User: The target is an EthD domain-containing protein.

Target sequence: MTFILTLLYPKGSKDFDLDYYLNTHMPMVTRAWQNPSDGLRKWQVVKLDPSTGYVTKCILTWDNQESVGKAFGGEDGKKILDDIPNFSETQPERHAGEVVGES

Starting nanobody, numbered sequentially along the chain: EVQLVESGGGLVQPGGSLRLSCAASGFHFEWFVMSWVRQAPGKGLEWIGRIGIFGSTKYNPSLKSLVTISRDNSKNTLYLQMNSLRAEDTATYYCARLYGDTDYYDYWGQGTTVTVSS

Expert: The structures and outcomes discussed here are computed predictions, not measurements, and real binding may differ.

User: What does H28F+F54L do to the binder?

Expert: Predicted binding is sharply reduced. In the starting design, His28 in CDR1 rests against target Leu81 and hydrogen-bonds to target Asp82, while Phe54 in CDR2 sits among target Phe3, Leu5, Val68, Arg94 and Ala96. The variant cannot be placed reliably on the target. Phenylalanine cannot supply histidine's hydrogen bond, and leucine may underfill the largely hydrophobic patch, so either substitution could be responsible.

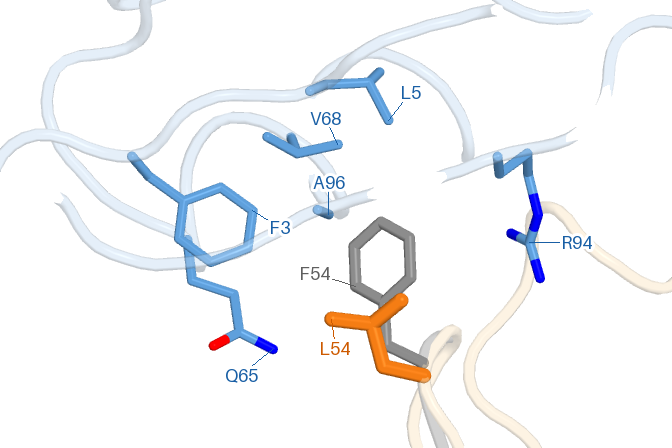
F54L is overlaid on the earlier pose, with the old side chain gray, the new one orange, and target Phe3, Leu5, Gln65, Val68, Arg94 and Ala96 blue. These views use one predicted model apiece and draw its polar contacts as dashes; the text counts only contacts that most of the models share.

User: How about H28D+L98N?

Expert: This is a large predicted loss against the starting design, and no dependable binding arrangement emerges. Aspartate at binder position 28 would put a negative charge beside target Asp82, which may repel it. Binder Leu98 in CDR3 has no consistent target contact, but a polar replacement could disturb its loop.

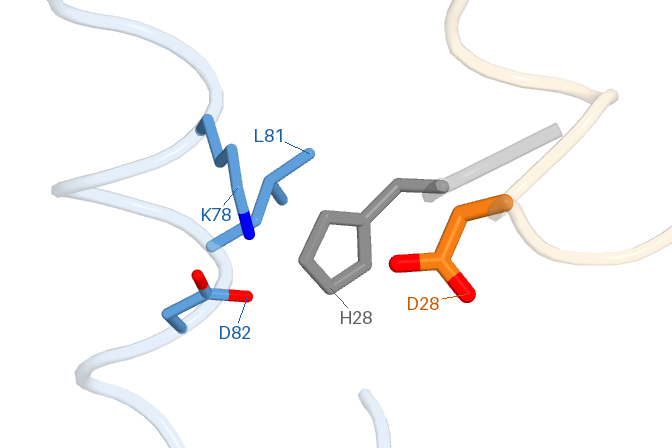
H28D is shown with target Lys78, Leu81 and Asp82.

User: What happens with F54H+D101E?

Expert: Predicted binding falls far below that of the start, and the binder's placement becomes uncertain. Histidine is smaller and more polar than binder Phe54, so it may suit the hydrophobic patch poorly. Binder Asp101 in CDR3 lies against target Glu66 and Lys70, and glutamate keeps its charge but extends its reach. The two effects cannot be separated.

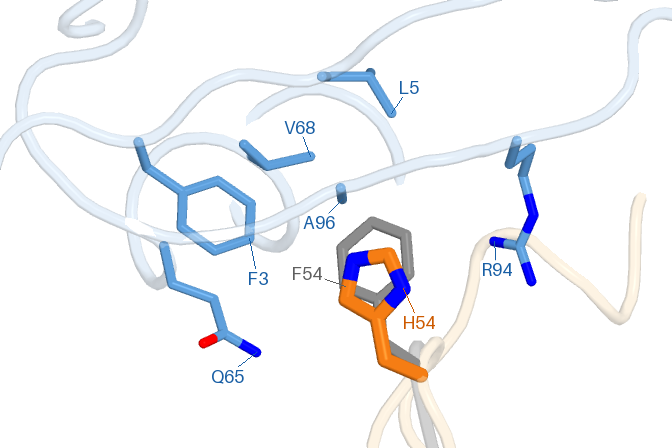
F54H is overlaid on the earlier pose among target Phe3, Leu5, Val68, Arg94 and Ala96.

User: And H28N alone?

Expert: It brings a large predicted loss, with no trustworthy pose. Asparagine can form hydrogen bonds, but it lacks the ring of binder His28. Polarity alone is apparently not enough to engage target Leu81 and Asp82 together.

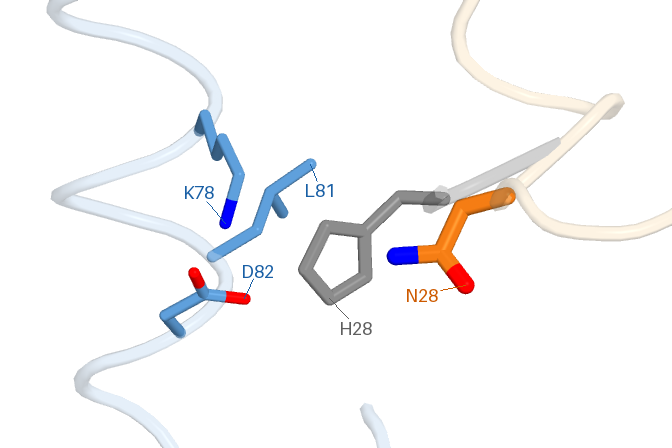
H28N appears beside target Lys78, Leu81 and Asp82.

User: What does H28S give?

Expert: Predicted binding is greatly reduced, and the complex is too uncertain to read new contacts from. Serine offers a hydroxyl, but it is probably too short to cover target Leu81 while reaching target Asp82.

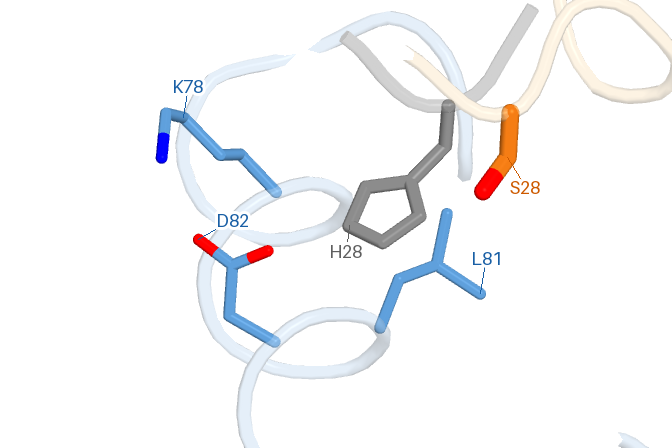
H28S is drawn with target Lys78, Leu81 and Asp82.

User: How does H28M compare?

Expert: The predicted loss is again large, with no well-defined placement. Methionine could in principle lie against target Leu81, but its side chain cannot donate a hydrogen bond to target Asp82. This suggests that hydrophobic bulk alone does not replace histidine either.

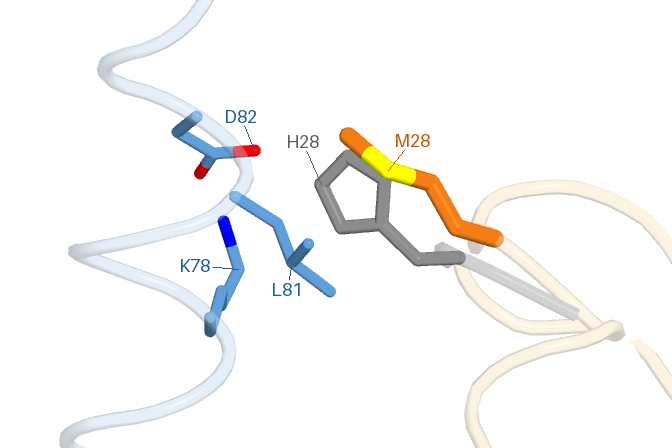
H28M is shown near target Lys78, Leu81 and Asp82.

User: What about H28N+E30D?

Expert: Predicted binding is strongly reduced, so the start remains the best design so far. Binder Glu30 in CDR1 leans on target Arg94 and hydrogen-bonds to it through its own backbone. The shorter aspartate might alter that fit, but the variant has no reliable pose. Since H28N alone already causes a large predicted loss, the effect of E30D is unknown.

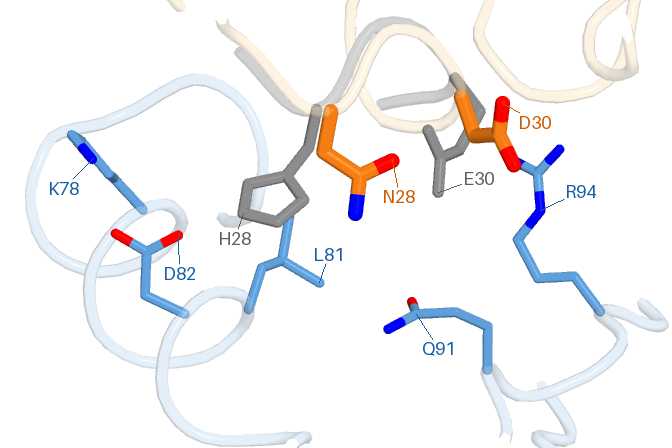
H28N+E30D is shown with target Lys78, Leu81, Asp82, Gln91 and Arg94.

User: What does F32Y do?

Expert: Predicted binding is improved, making this the best design so far, and F32Y is carried forward. This CDR1 residue lies against target Gly73 as either phenylalanine or tyrosine. Glycine has no side chain, so it leaves the helix backbone accessible to a flat ring. The added hydroxyl may suit a partly exposed position, but the contacts do not explain the gain.

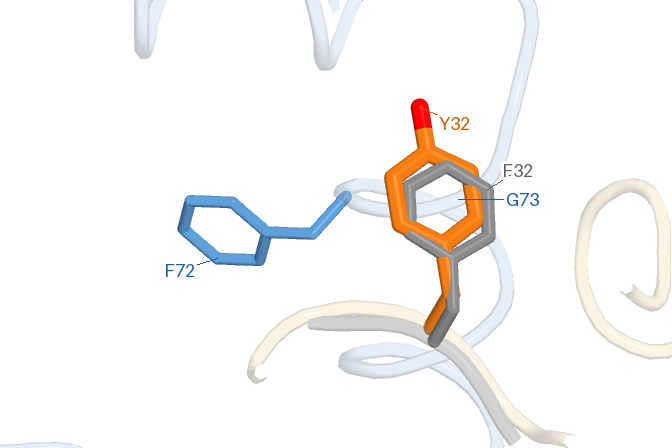
F32Y appears with target Phe72 and Gly73.

User: What comes of adding S56D+Y105F?

Expert: The pair gives a predicted gain over F32Y alone, and both substitutions join the best design so far. Binder Ser56 in CDR2 only grazes target Gln65, whereas Asp56 hydrogen-bonds to it, a carboxylate being a good partner for glutamine's amide. Binder Phe54 also gains contact with target Gln65 and loses it with target Arg94. Position 105 in CDR3 has no lasting target contact before or after. The new hydrogen bond is a plausible cause, though neither substitution is tested alone.

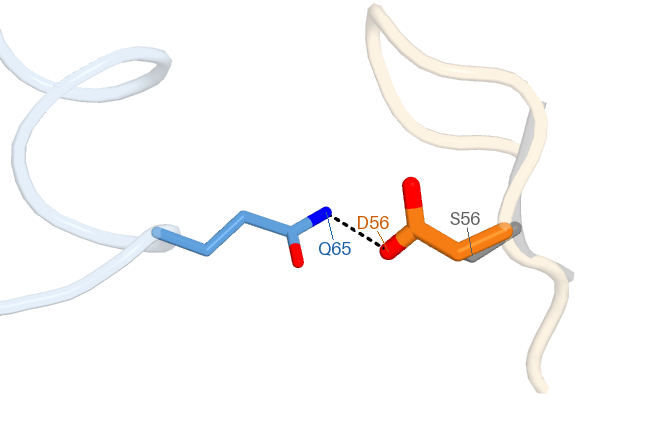
S56D is drawn beside target Gln65.

User: How does H28S fare on this background?

Expert: It is a large predicted loss against the best design so far, and once more the binder has no convincing placement. The substitutions carried forward apparently cannot make up for removing histidine's contacts with target Leu81 and Asp82.

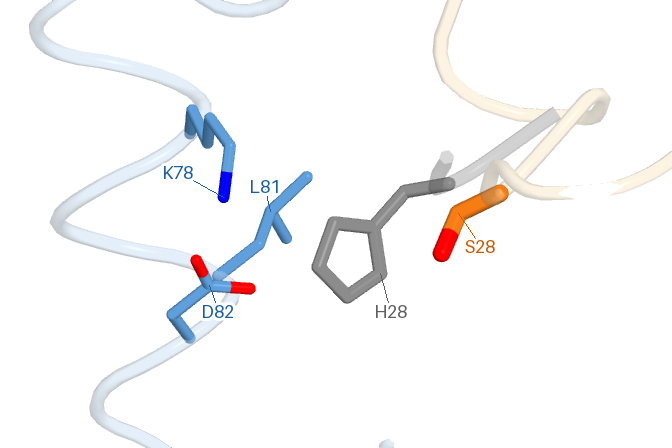
H28S is shown alongside target Lys78, Leu81 and Asp82.

User: And D56L+G100Y?

Expert: Predicted binding is greatly reduced. Binder Leu56 gives up the hydrogen bond to target Gln65 and finds no stable contact in its place. In CDR3, Gly100 forms a backbone-to-backbone hydrogen bond with target Gly73, whereas Tyr100 lies against target Lys70 instead. Neighbouring binder Tyr99 loses both its contact with target Gly74 and its hydrogen bond to the backbone of target Glu75. Bulk at position 100 may keep the loop from approaching closely, although D56L could share the blame.

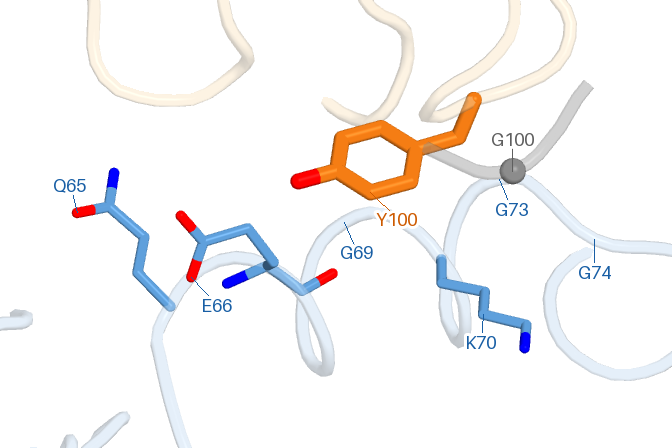
G100Y is shown with target Gln65, Glu66, Gly69, Lys70, Gly73 and Gly74.

User: What is the effect of L98A+Y99F?

Expert: Predicted binding is reduced. Binder Phe99 sits against target Gly74 and Glu75, but the hydrogen bond from Tyr99 to the Glu75 backbone is gone, consistent with removing the hydroxyl. Binder Ala98 just brushes target Gly73, where leucine has no consistent contact. The missing bond may explain the loss, as might poorer support for the loop from the smaller alanine.

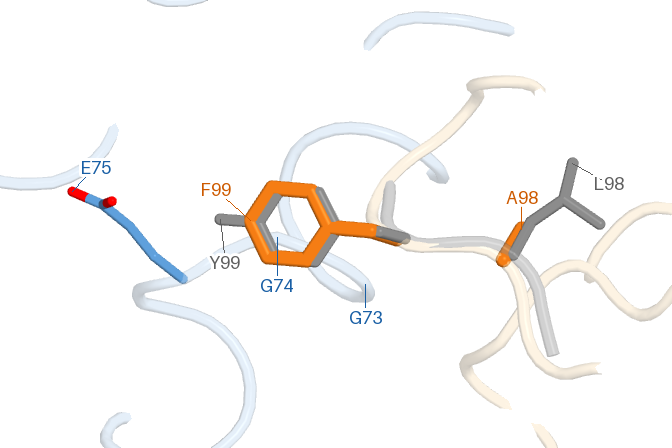
L98A+Y99F appears with target Gly73, Gly74 and Glu75.

User: How about L98F+D101S?

Expert: A large predicted loss results. Binder Asp101 rests against target Lys70, a favorable pairing of charges, while the neutral Ser101 hardly reaches it. Binder Phe98 makes only glancing contact with target Gly73, and binder Tyr99 loses its hydrogen bond to target Glu75. Binder Val33 and Ile53 gain contact with target Gly69, apparently without compensating. Both the lost charge and a shifted CDR3 could contribute.

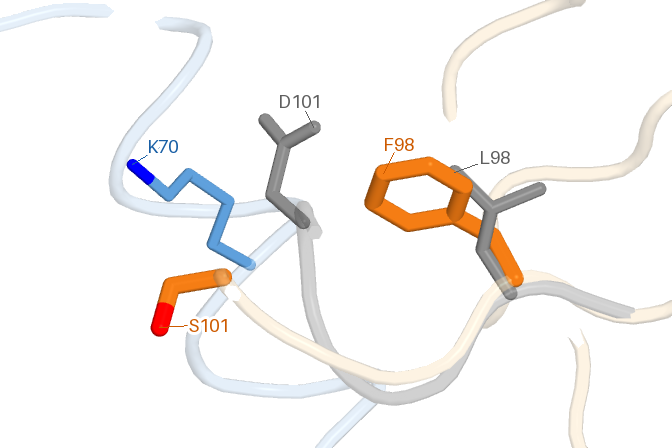
L98F+D101S is shown with target Lys70, with the earlier binder overlaid on the new pose.

User: What happens with Y32L+I53Y?

Expert: Predicted binding drops steeply. Binder Leu32 only skims target Phe72 and Gly73, in place of the ring's firmer contact with Gly73. In CDR2, Tyr53 keeps the contact that Ile53 makes with target Val68 but loses the backbone hydrogen bond to target Arg94. Binder Trp31 also parts from target Leu5, and binder Phe54 from target Gln65 and Val68. The larger residue at 53 may displace its neighbours, but its effect is not isolated from that of Y32L.

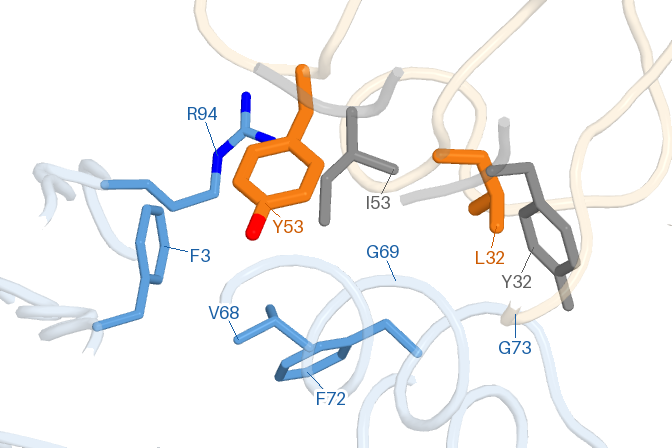
Y32L+I53Y is drawn with target Phe3, Val68, Gly69, Phe72, Gly73 and Arg94.

User: What does W31V do?

Expert: It causes a large predicted loss. Binder Trp31 in CDR1 nestles among target Leu5, Leu7, Phe72, Leu81 and Arg94, bridging strand and helix residues. Valine is hydrophobic but probably much too small to span this site, and the variant has no credible pose.

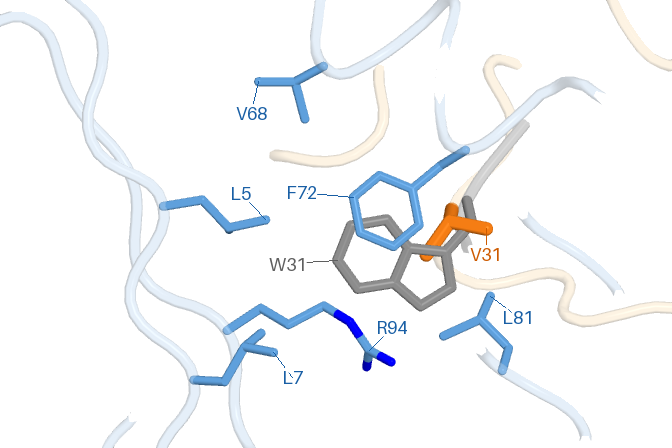
W31V is shown among target Leu5, Leu7, Val68, Phe72, Leu81 and Arg94.

User: And W31I?

Expert: Predicted binding is severely reduced here too, with the placement unresolved. Isoleucine is slightly larger than valine but still lacks the broad, flat indole that reaches from target Leu5 and Leu7 to Phe72 and Leu81. The site seems to need size and shape as well as hydrophobicity.

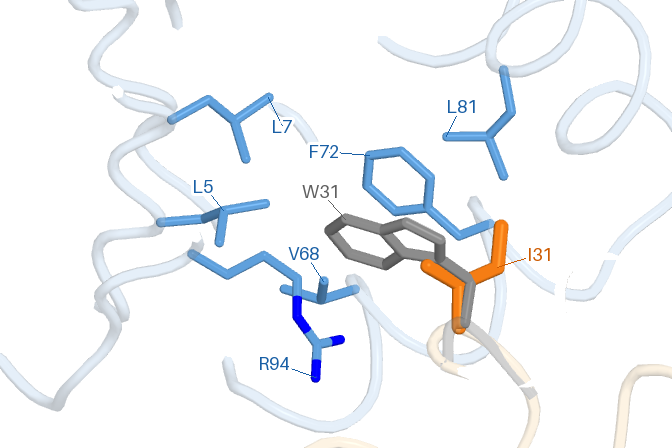
W31I is overlaid on the earlier pose with target Leu5, Leu7, Val68, Phe72, Leu81 and Arg94.

User: Which design is best overall?

Expert: The design carrying F32Y+S56D+Y105F. Its predicted binding is improved over the start, and its modelled interface is moderately confident.

Its sequence is: EVQLVESGGGLVQPGGSLRLSCAASGFHFEWYVMSWVRQAPGKGLEWIGRIGIFGDTKYNPSLKSLVTISRDNSKNTLYLQMNSLRAEDTATYYCARLYGDTDYFDYWGQGTTVTVSS

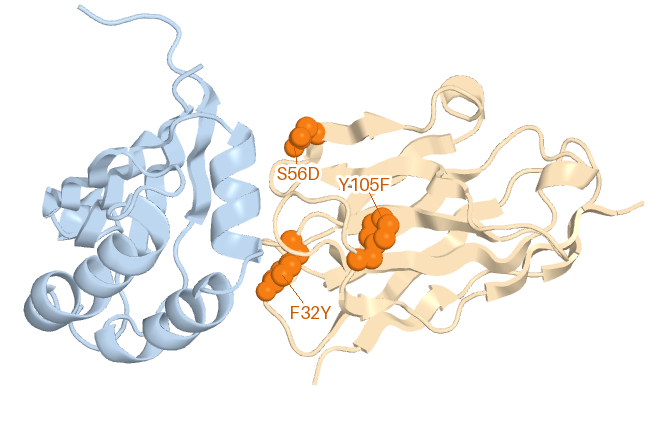
The whole final complex shows the target in pale blue and the binder in pale orange, with the side chains changed by F32Y+S56D+Y105F as orange spheres.

User: What does this target want from a binder?

Expert: The predictions most clearly favor two CDR1 residues, each tested alone. Trp31 supplies a large aromatic surface for the hydrophobic site around target Leu5, Leu7 and Phe72. His28 combines a ring against target Leu81 with a hydrogen bond to target Asp82. Nearby, tyrosine is preferred to phenylalanine at binder position 32, over target Gly73.

The evidence for the other loops comes from paired substitutions and is less certain. In CDR2, the predictions favor hydrophobic Ile53 and aromatic Phe54 around target Val68, with Asp56 as a hydrogen-bond partner for target Gln65. In CDR3, they favor Tyr99 bonding to the backbone of target Glu75, a compact Gly100 close to target Gly73, and acidic Asp101 beside target Lys70.

They argue against replacing binder His28 or shrinking Trp31 to a branched aliphatic residue. More tentatively, they disfavor extra bulk at binder positions 53 and 100, a smaller or more polar residue at 54, and removing the polar interactions at 56, 99 and 101.